# A helical minibinder against a bacterial dTTP/UTP pyrophosphatase

The target was a bacterial dTTP/UTP pyrophosphatase, an enzyme that hydrolyses these nucleotides to their monophosphates.

Target sequence: MLLLASSSPRRSELLKMAGYDFNVVPADVNEGYLRGTPPIQIVELLAARKAEAVAKRYPQDIVLGADTIVVLKGRVLGKPKNEEEAKAMLKLLAGNVHQVYTGYCIINNKKYLRGHESTSVEFYPLKESEIDSYVASGEAMDKAGAYAIQGRGALFIKRIDGDYYNVMGLPIGKINRILAGIKSSGDGK

Starting binder, 65 residues: DEESELEKYERLLARLYLQADYLVTYGGMSKDAAIRKILDGSKVAKDPKLYKAAFKTFSDLFNPN

This is the structural model for those sequences.
């Protein structure tokens, strides 16, 4: 059975879109990391931590963990704590290029398959009224960097370089190729 | 601007932790043994107070609540 070690509705949506049958098992883990950890290592470590927590409870299942961060000029932008922080994050992102990293970890038979994906995202310059309207919609509050590329945040995006679904929170194309490899290695019965 | 001594130490610890994580994930080593191996081979081992603090920090990161 495939278990998603994430409560993210976007990750669930992507797995459903890809045609997977799975259950959600939220991972309730400490998401701390050491200062000075490179962004790709942050997301890989946290994805593995989430996957491992679930895999300990369900050793017979395939477990997928993931973690996503937004980075602007070396600064990690998490989920905003309130609307004022969301507006501040969007002001920082406006007119700039930022990176979105998603780490993933698949645990099968106590073996770890870990990696990441990176996507560059460029915002248009934004008026304060656009930012205020977007934050008032409520879309920003549960998302790293205070925006959703698949929602109204699409109106901010000038261009991307990389995987769109990675920005949503899961590089589903890459994940699908990994999971297909597990099936062909003898677990497909 | 020149990186402070604290920032240099933080980057050292981050690198050492990643090495310990590699040993656990791919080397089949227990968490405690990996931490000891990595810290014992580093300059952190020259200061018992730093060693003890680093060991506790790495142990806490490996064992999420």
């Amino acid at each position: 059975m495939l278990l998603l070690a994430s409560s993210s509705p976007r990750r669930s949506e992507l797995l459903k879109m890809a045609g997977y049958d799975f259950n959600v098992v939220p991972a309730d883990v400490n998401e701390g990391y050491l200062r000075g950890t490179p962004p790709i290592q942050i997301v890989e470590l946290l994805a593995a931590r989430k996957a491992e927590a679930v895999a300990k409870r369900y050793p017979q299942d395939i477990v997928l963990g993931a973690d996503t961060i937004v980075v602007l000029k070396g600064r990690v932008l998490g989920k905003p704590k309130n609307e004022e922080e969301a507006k501040a994050m969007l002001k920082l992102l406006a007119g700039n290029v930022h990176q979105v990293y998603t780490g993933y970890c698949i645990i099968n038979n106590k073996k770890y398959l870990r990696g990441h994906e990176s996507t560059s995202v460029e915002f248009y310059p934004l008026k304060e009224s656009e930012i205020d309207s977007y934050v008032a919609s409520g879309e920003a509050m549960d998302k790293a960097g205070a925006y959703a590329i698949q929602g109204r945040g699409a109106l901010f995006i000038k261009r991307i370089d990389g995987d769109y679904y990675n920005v949503m929170g899961l590089p589903i194309g890459k994940i699908n190729r990994i999971l297909a490899g597990i099936k062909s290695s003898g677990d497909g019965k | 601007d020149e990186e402070s001594e604290l920032e240099k130490y933080e980057r050292l610890l981050a690198r050492l932790y990643l090495q310990a994580d590699y040993l656990v994930t791919y080397g089949g080593m227990s968490k405690d043994a990996a931490i000891r191996k990595i810290l014992d081979g580093s300059k952190v081992a020259k200061d018992p107070k730093l060693y003890k603090a680093a060991f506790k920090t790495f142990s806490d990161l490996f064992n999420p609540n």

The site comprised a target loop from Val29 to Thr37, a helix bearing Gln41, Leu45, Ala48, Arg49, Glu52 and Lys56, and the strand residues Tyr112 and Arg114. The binder approached it mainly with its first and third helices. All structures and effects on binding were computational calls from predicted models of the interface, and none was measured.

## Facing the target's helix and loop

The first candidate combined p.Asp21Tyr with p.Leu61Tyr, and computed binding went down sharply. In the starting design, binder Asp21 on helix 1 lay against target Leu45 and formed a salt bridge with Arg114, while binder Leu61 on helix 3 rested on target Leu34. With both tyrosines, the binder could not be placed reliably. Their bulk may have been hard to accommodate, but neither could be blamed individually. The starting sequence remained the working design.

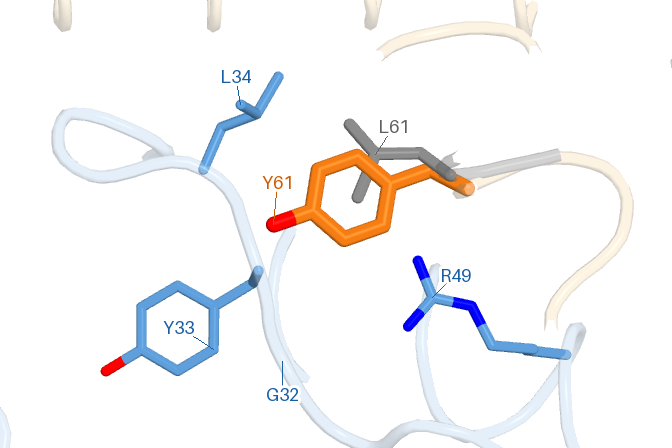
Binder p.Leu61Tyr with target Gly32, Tyr33, Leu34 and Arg49, showing the old side chain in gray, the new one in orange and target residues in blue. Here and below, any dashes link polar atoms that lie close in one sampled model; the text follows the consensus of the predictions, so the two can differ.

The substitution p.Glu10Gln left predicted affinity essentially unchanged and was not kept. Glutamate and glutamine at this helix 1 position both lay against target Arg35. Glutamine preserves the shape while removing the negative charge, so that charge appeared to contribute little, even beside an arginine.

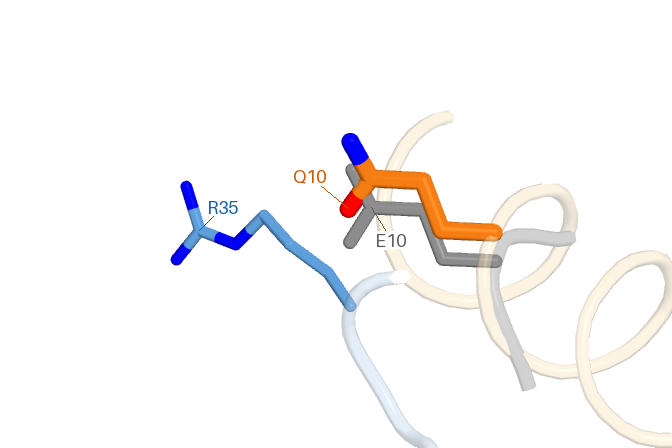
Binder p.Glu10Gln beside target Arg35.

A candidate carrying p.Leu13Tyr underperformed in silico. Binder Leu13, on helix 1, only grazed target Leu34, and the larger tyrosine did no more. The ring gained no packing, but the contacts did not explain why it fared worse.

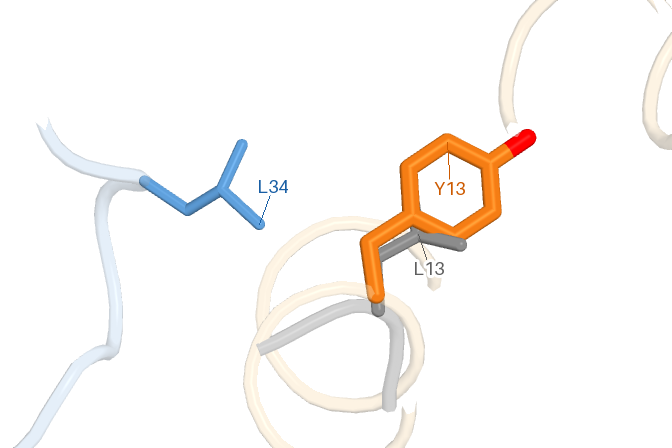
Binder p.Leu13Tyr near target Leu34.

At the neighbouring position, p.Ala14Thr was expected to reduce affinity. Binder Ala14 had just brushed the target loop from Leu34 to Thr37. Threonine pressed against Leu34 and Thr37 and hydrogen-bonded to the Arg35 backbone, and binder Thr25 gained packing with target Arg114. However, binder Glu10, Leu18 and Phe58 lost their packing against target Arg35, Leu45 and Leu34, respectively. The branched side chain may have gained its local contacts by shifting the rest of the interface.

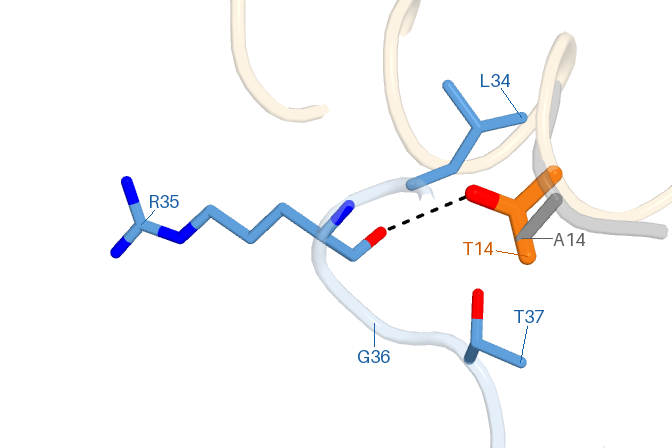
Binder p.Ala14Thr with target Leu34, Arg35, Gly36 and Thr37.

## Around target Leu34 and Leu45

Pairing p.Leu13Tyr with p.Leu18Met was predicted to destabilize the complex severely. Binder Leu13 had been at the edge of target Leu34, and binder Leu18 had sat against target Gln41 and Leu45. No dependable arrangement emerged for the variant. Since the tyrosine alone had been less damaging, the flexible methionine probably added to the loss, at least in this combination.

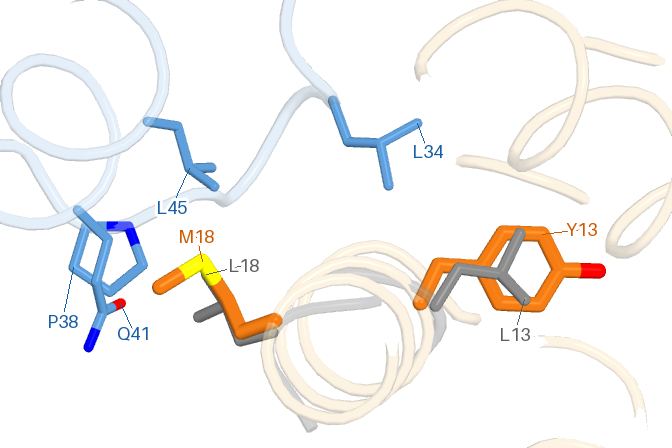
Binder p.Leu18Met and p.Leu13Tyr with target Leu34, Pro38, Gln41 and Leu45.

On helix 3, p.Phe58Leu and p.Leu61Gln together sent computed binding far down. Both original side chains had contacted target Leu34, and the variant's position on the target was uncertain. Shrinking one and making the other polar plausibly stripped hydrophobic cover from that leucine, although their separate effects were unresolved.

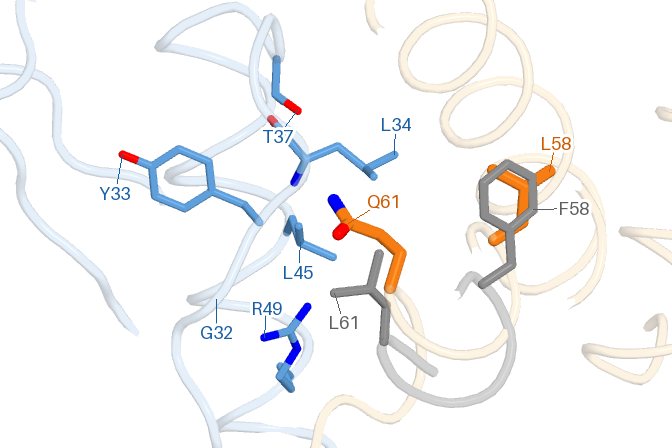
Binder p.Leu61Gln and p.Phe58Leu with target residues including Leu34, Leu45 and Arg49.

The candidate with p.Tyr17Asp and p.Leu18Gln underperformed by a wide margin in silico. Binder Tyr17 had spanned target Leu34 and Leu45, with binder Leu18 alongside on target Gln41 and Leu45. The variant yielded no trustworthy bound model. Burying a carboxylate and an amide against leucines would cost them their water without supplying polar partners, a likely reason for the joint result.

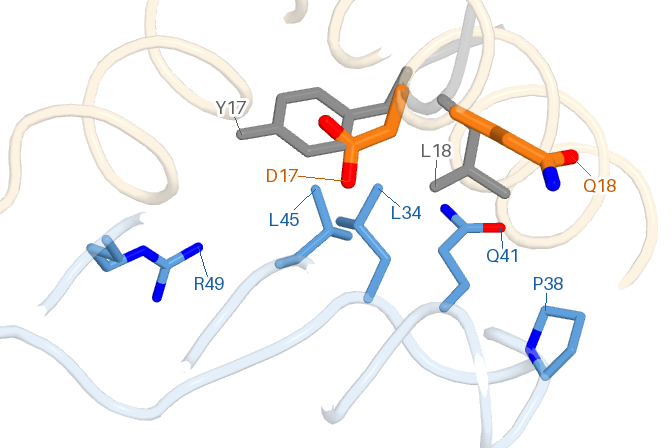
Binder p.Tyr17Asp and p.Leu18Gln with target Leu34, Pro38, Gln41, Leu45 and Arg49.

The single substitution p.Asp21Phe was expected to enhance affinity greatly, and this candidate became the working design. Phenylalanine gave up the salt bridge to target Arg114, kept the contact with Leu45 and reached Ala48. That nonpolar patch of the target helix apparently suited a ring better than a charge.

Contacts also moved elsewhere. Binder Ala14 settled against target Thr37, binder Tyr17 hydrogen-bonded to target Arg49, and binder Tyr26 met target Tyr112. Binder Thr25 lost its hydrogen bond to target Arg114, and binder Pro64 left target Val29 and Arg49. The predicted gain may therefore have included a broader reseating of the binder.

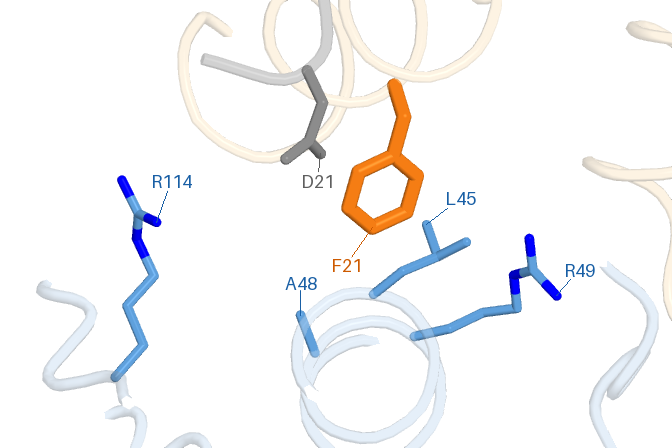
Binder p.Asp21Phe with target Leu45, Ala48, Arg49 and Arg114.

From this working design, p.Phe21Ile made computed binding go down steeply. The phenyl ring had covered target Leu45 and Ala48, whereas the isoleucine variant had no well-defined placement. Hydrophobicity alone seemed insufficient: isoleucine is shorter and branches next to the backbone, so it may have lacked the ring's reach and flat surface.

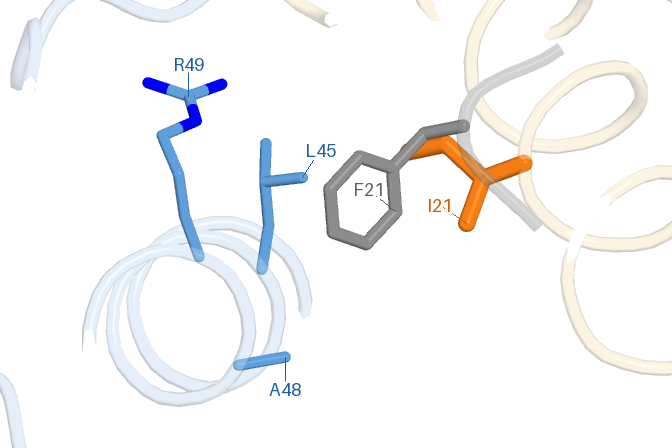
Binder p.Phe21Ile with target Leu45, Ala48 and Arg49.

## The rim of the interface and beyond

The candidate with p.Phe55Tyr performed on a par with the working design in silico and was not carried forward. Neither ring at this helix 3 position made a persistent contact with the target, consistent with the added hydroxyl having little effect.

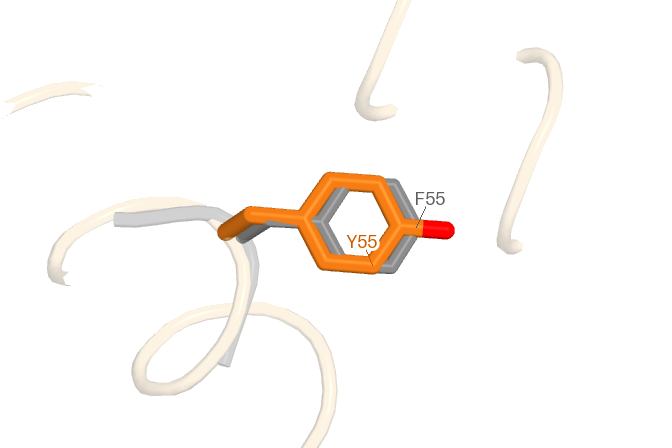
Binder p.Phe55Tyr, with no target residue near enough to draw.

Together, p.Ala14His and p.Thr25His were predicted to destabilize the complex strongly. In the working design, binder Ala14 fitted against target Gly36 and Thr37. Binder Thr25 hydrogen-bonded to target Glu52 and met Tyr112 through packing and a backbone hydrogen bond. The variant's contacts could not be assigned with confidence. Crowding at position 14 would agree with the earlier threonine result, but the change at 25 could also have been responsible.

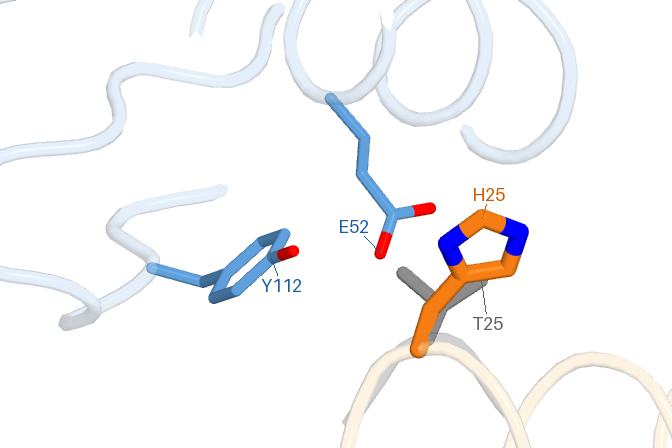
Binder p.Thr25His with target Glu52 and Tyr112, the variant superimposed on the earlier design's pose.

With p.Asp40Ser and p.Asn65Glu, computed binding went up, and both joined Phe21 in the working design. Binder position 40, on helix 2, had no lasting target contact before or after. The terminal Asn65 had touched target Val29 and hydrogen-bonded to its backbone, whereas Glu65 only skimmed target Lys56. Meanwhile, binder Leu61 gained a backbone hydrogen bond to target Arg49, and binder Asn63 gained hydrogen bonds to target Glu52 and the Arg49 backbone. A shift of the tail toward the target helix could account for the gain, though neither substitution was tested alone.

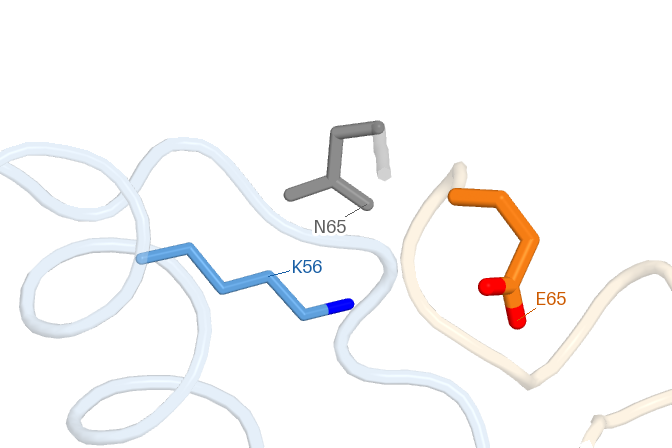
Binder p.Asn65Glu near target Lys56, the old binder superimposed on the new pose.

## Between the target loop and Arg49

Combining the reversion p.Phe21Asp with p.Leu61Phe was expected to reduce affinity greatly. Binder Asp21 recovered its salt bridge to target Arg114 but did not reach Ala48. Binder Phe61 kept the leucine's contacts with target Gly32, Leu34 and Arg49, and added packing against Asn30, Tyr33 and Arg49.

Elsewhere, binder Leu13 met target Leu34 and binder Thr25 regained its hydrogen bond to target Arg114. Binder Tyr17 lost its hydrogen bond to target Arg49, and binder Ala14 and Leu18 left target Gly36 and Thr37, respectively. Given the earlier single substitution, removing Phe21 probably explained much of the decline. The wider contacts at 61 did not compensate, and their own effect remained unknown.

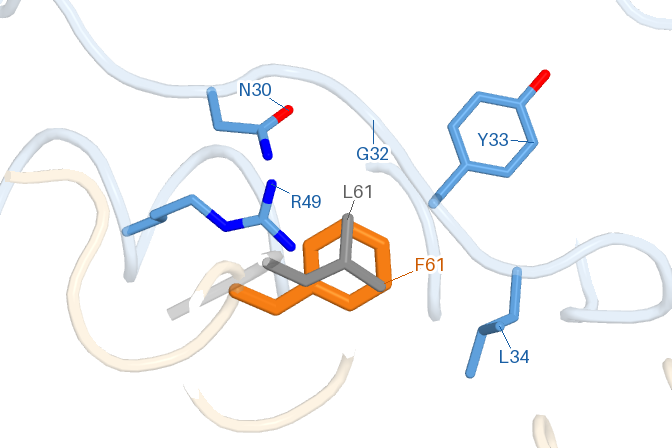
Binder p.Leu61Phe with target Asn30, Gly32, Tyr33, Leu34 and Arg49.

On its own, p.Leu61Thr underperformed heavily in silico. Binder Leu61 had nestled against target Gly32 and Leu34 while its backbone hydrogen-bonded to Arg49. With threonine, no reliable binding geometry was found. This shorter, more polar residue probably could not cover the same loop surface, and its lower helix propensity may also have unsettled the end of helix 3.

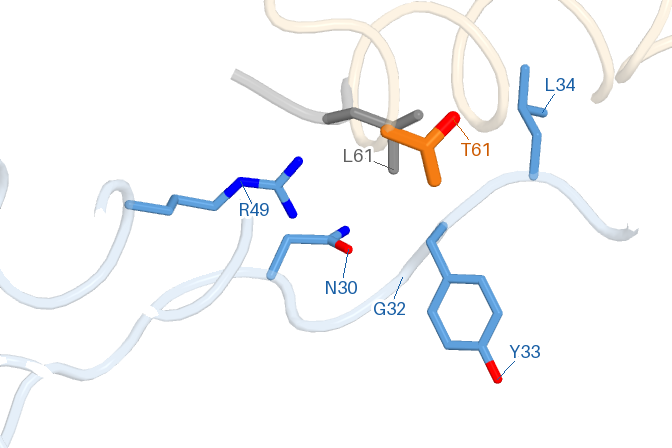
Binder p.Leu61Thr beside target Asn30, Gly32, Tyr33, Leu34 and Arg49.

Computed binding went down drastically with p.Asp60Asn and p.Leu61Asp. Binder Asp60 had hydrogen-bonded to target Asn30 through its backbone, which asparagine could in principle also do. Aspartate at 61, however, put a charge where leucine had met target Gly32 and Leu34. That seemed the likelier cause, but the substitutions came together and the resulting model was too uncertain to confirm it.

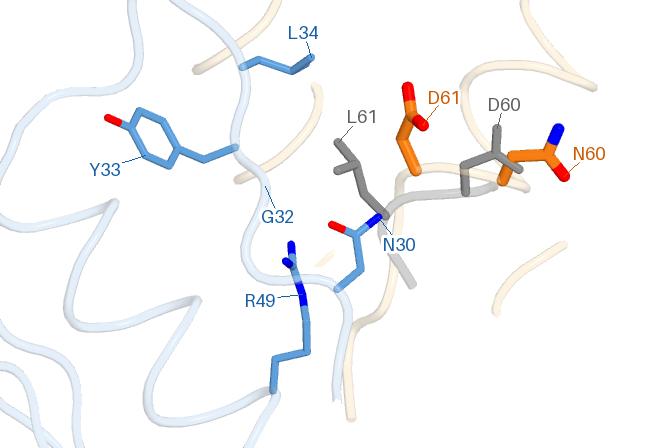
Binder p.Leu61Asp and p.Asp60Asn with target Asn30, Gly32, Leu34 and Arg49, the variant overlaid on the earlier design's pose.

The pair p.Glu10Tyr and p.Leu61Trp was predicted to destabilize the complex substantially. Binder Glu10 had lain along target Arg35, and binder Leu61 against target Gly32 and Leu34. The variant did not settle convincingly on the target. Tryptophan may have been too large for the space beside the loop, although an effect of the tyrosine could not be excluded.

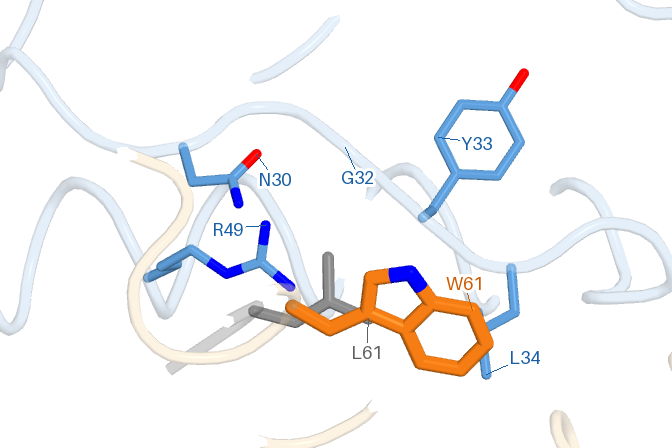
Binder p.Leu61Trp with target Asn30, Gly32, Leu34 and Arg49, the variant overlaid on the earlier design's pose.

The candidate with p.Tyr17Val and p.Phe58Met greatly underperformed the working design in silico. Binder Tyr17 had contacted target Leu34 and Leu45 and hydrogen-bonded to Arg49, while binder Phe58 also leaned on target Leu34. The variant gave no credible placement. Both replacements were hydrophobic, so the loss of aromatic surface, of the tyrosine's hydrogen bond, or of both offered a plausible explanation.

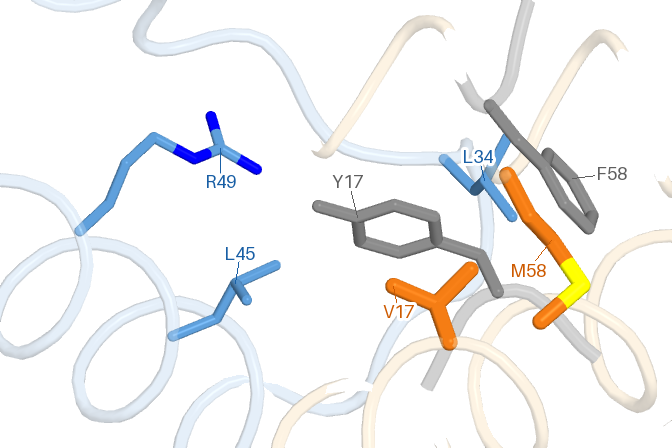
Binder p.Tyr17Val and p.Phe58Met with target Leu34, Leu45 and Arg49.

## The whole interface

The best design carried p.Asp21Phe, p.Asp40Ser and p.Asn65Glu. It far outperformed the starting binder in silico, and its interface was predicted with confidence.

Final sequence: DEESELEKYERLLARLYLQAFYLVTYGGMSKDAAIRKILSGSKVAKDPKLYKAAFKTFSDLFNPE

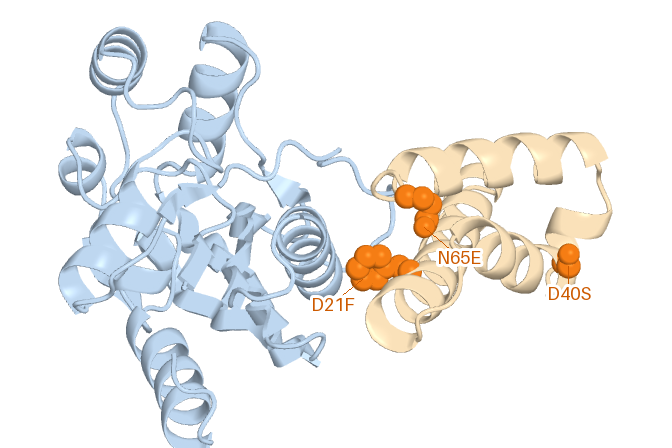
The final complex, with the target in pale blue, the binder in pale orange and side chains that differ from the start as orange spheres.

The predictions favored well-fitted hydrophobic cover over target Leu34, Leu45 and Ala48. The clearest evidence supported phenylalanine at binder position 21, over either a salt-bridging aspartate or isoleucine, and leucine at 61, against the target loop. Every candidate that replaced Leu61 did far worse in silico, though only threonine was tested alone. Paired substitutions also supported retaining binder Tyr17 across the two target leucines, Leu18 beside target Thr37 and Gln41, and Phe58 on target Leu34.

Around this core, the predictions favored a small alanine at binder position 14 and leucine over tyrosine at 13. They also favored the Ser40 and Glu65 pair, which came with hydrogen bonds from the binder's C-terminal region to target Arg49 and Glu52. Glutamine at 10 and tyrosine at 55 were tolerated without benefit. The changes to avoid, on this computed evidence, were added bulk at 14, short polar or charged side chains in the hydrophobic patch, and aliphatic replacements for its aromatic rings.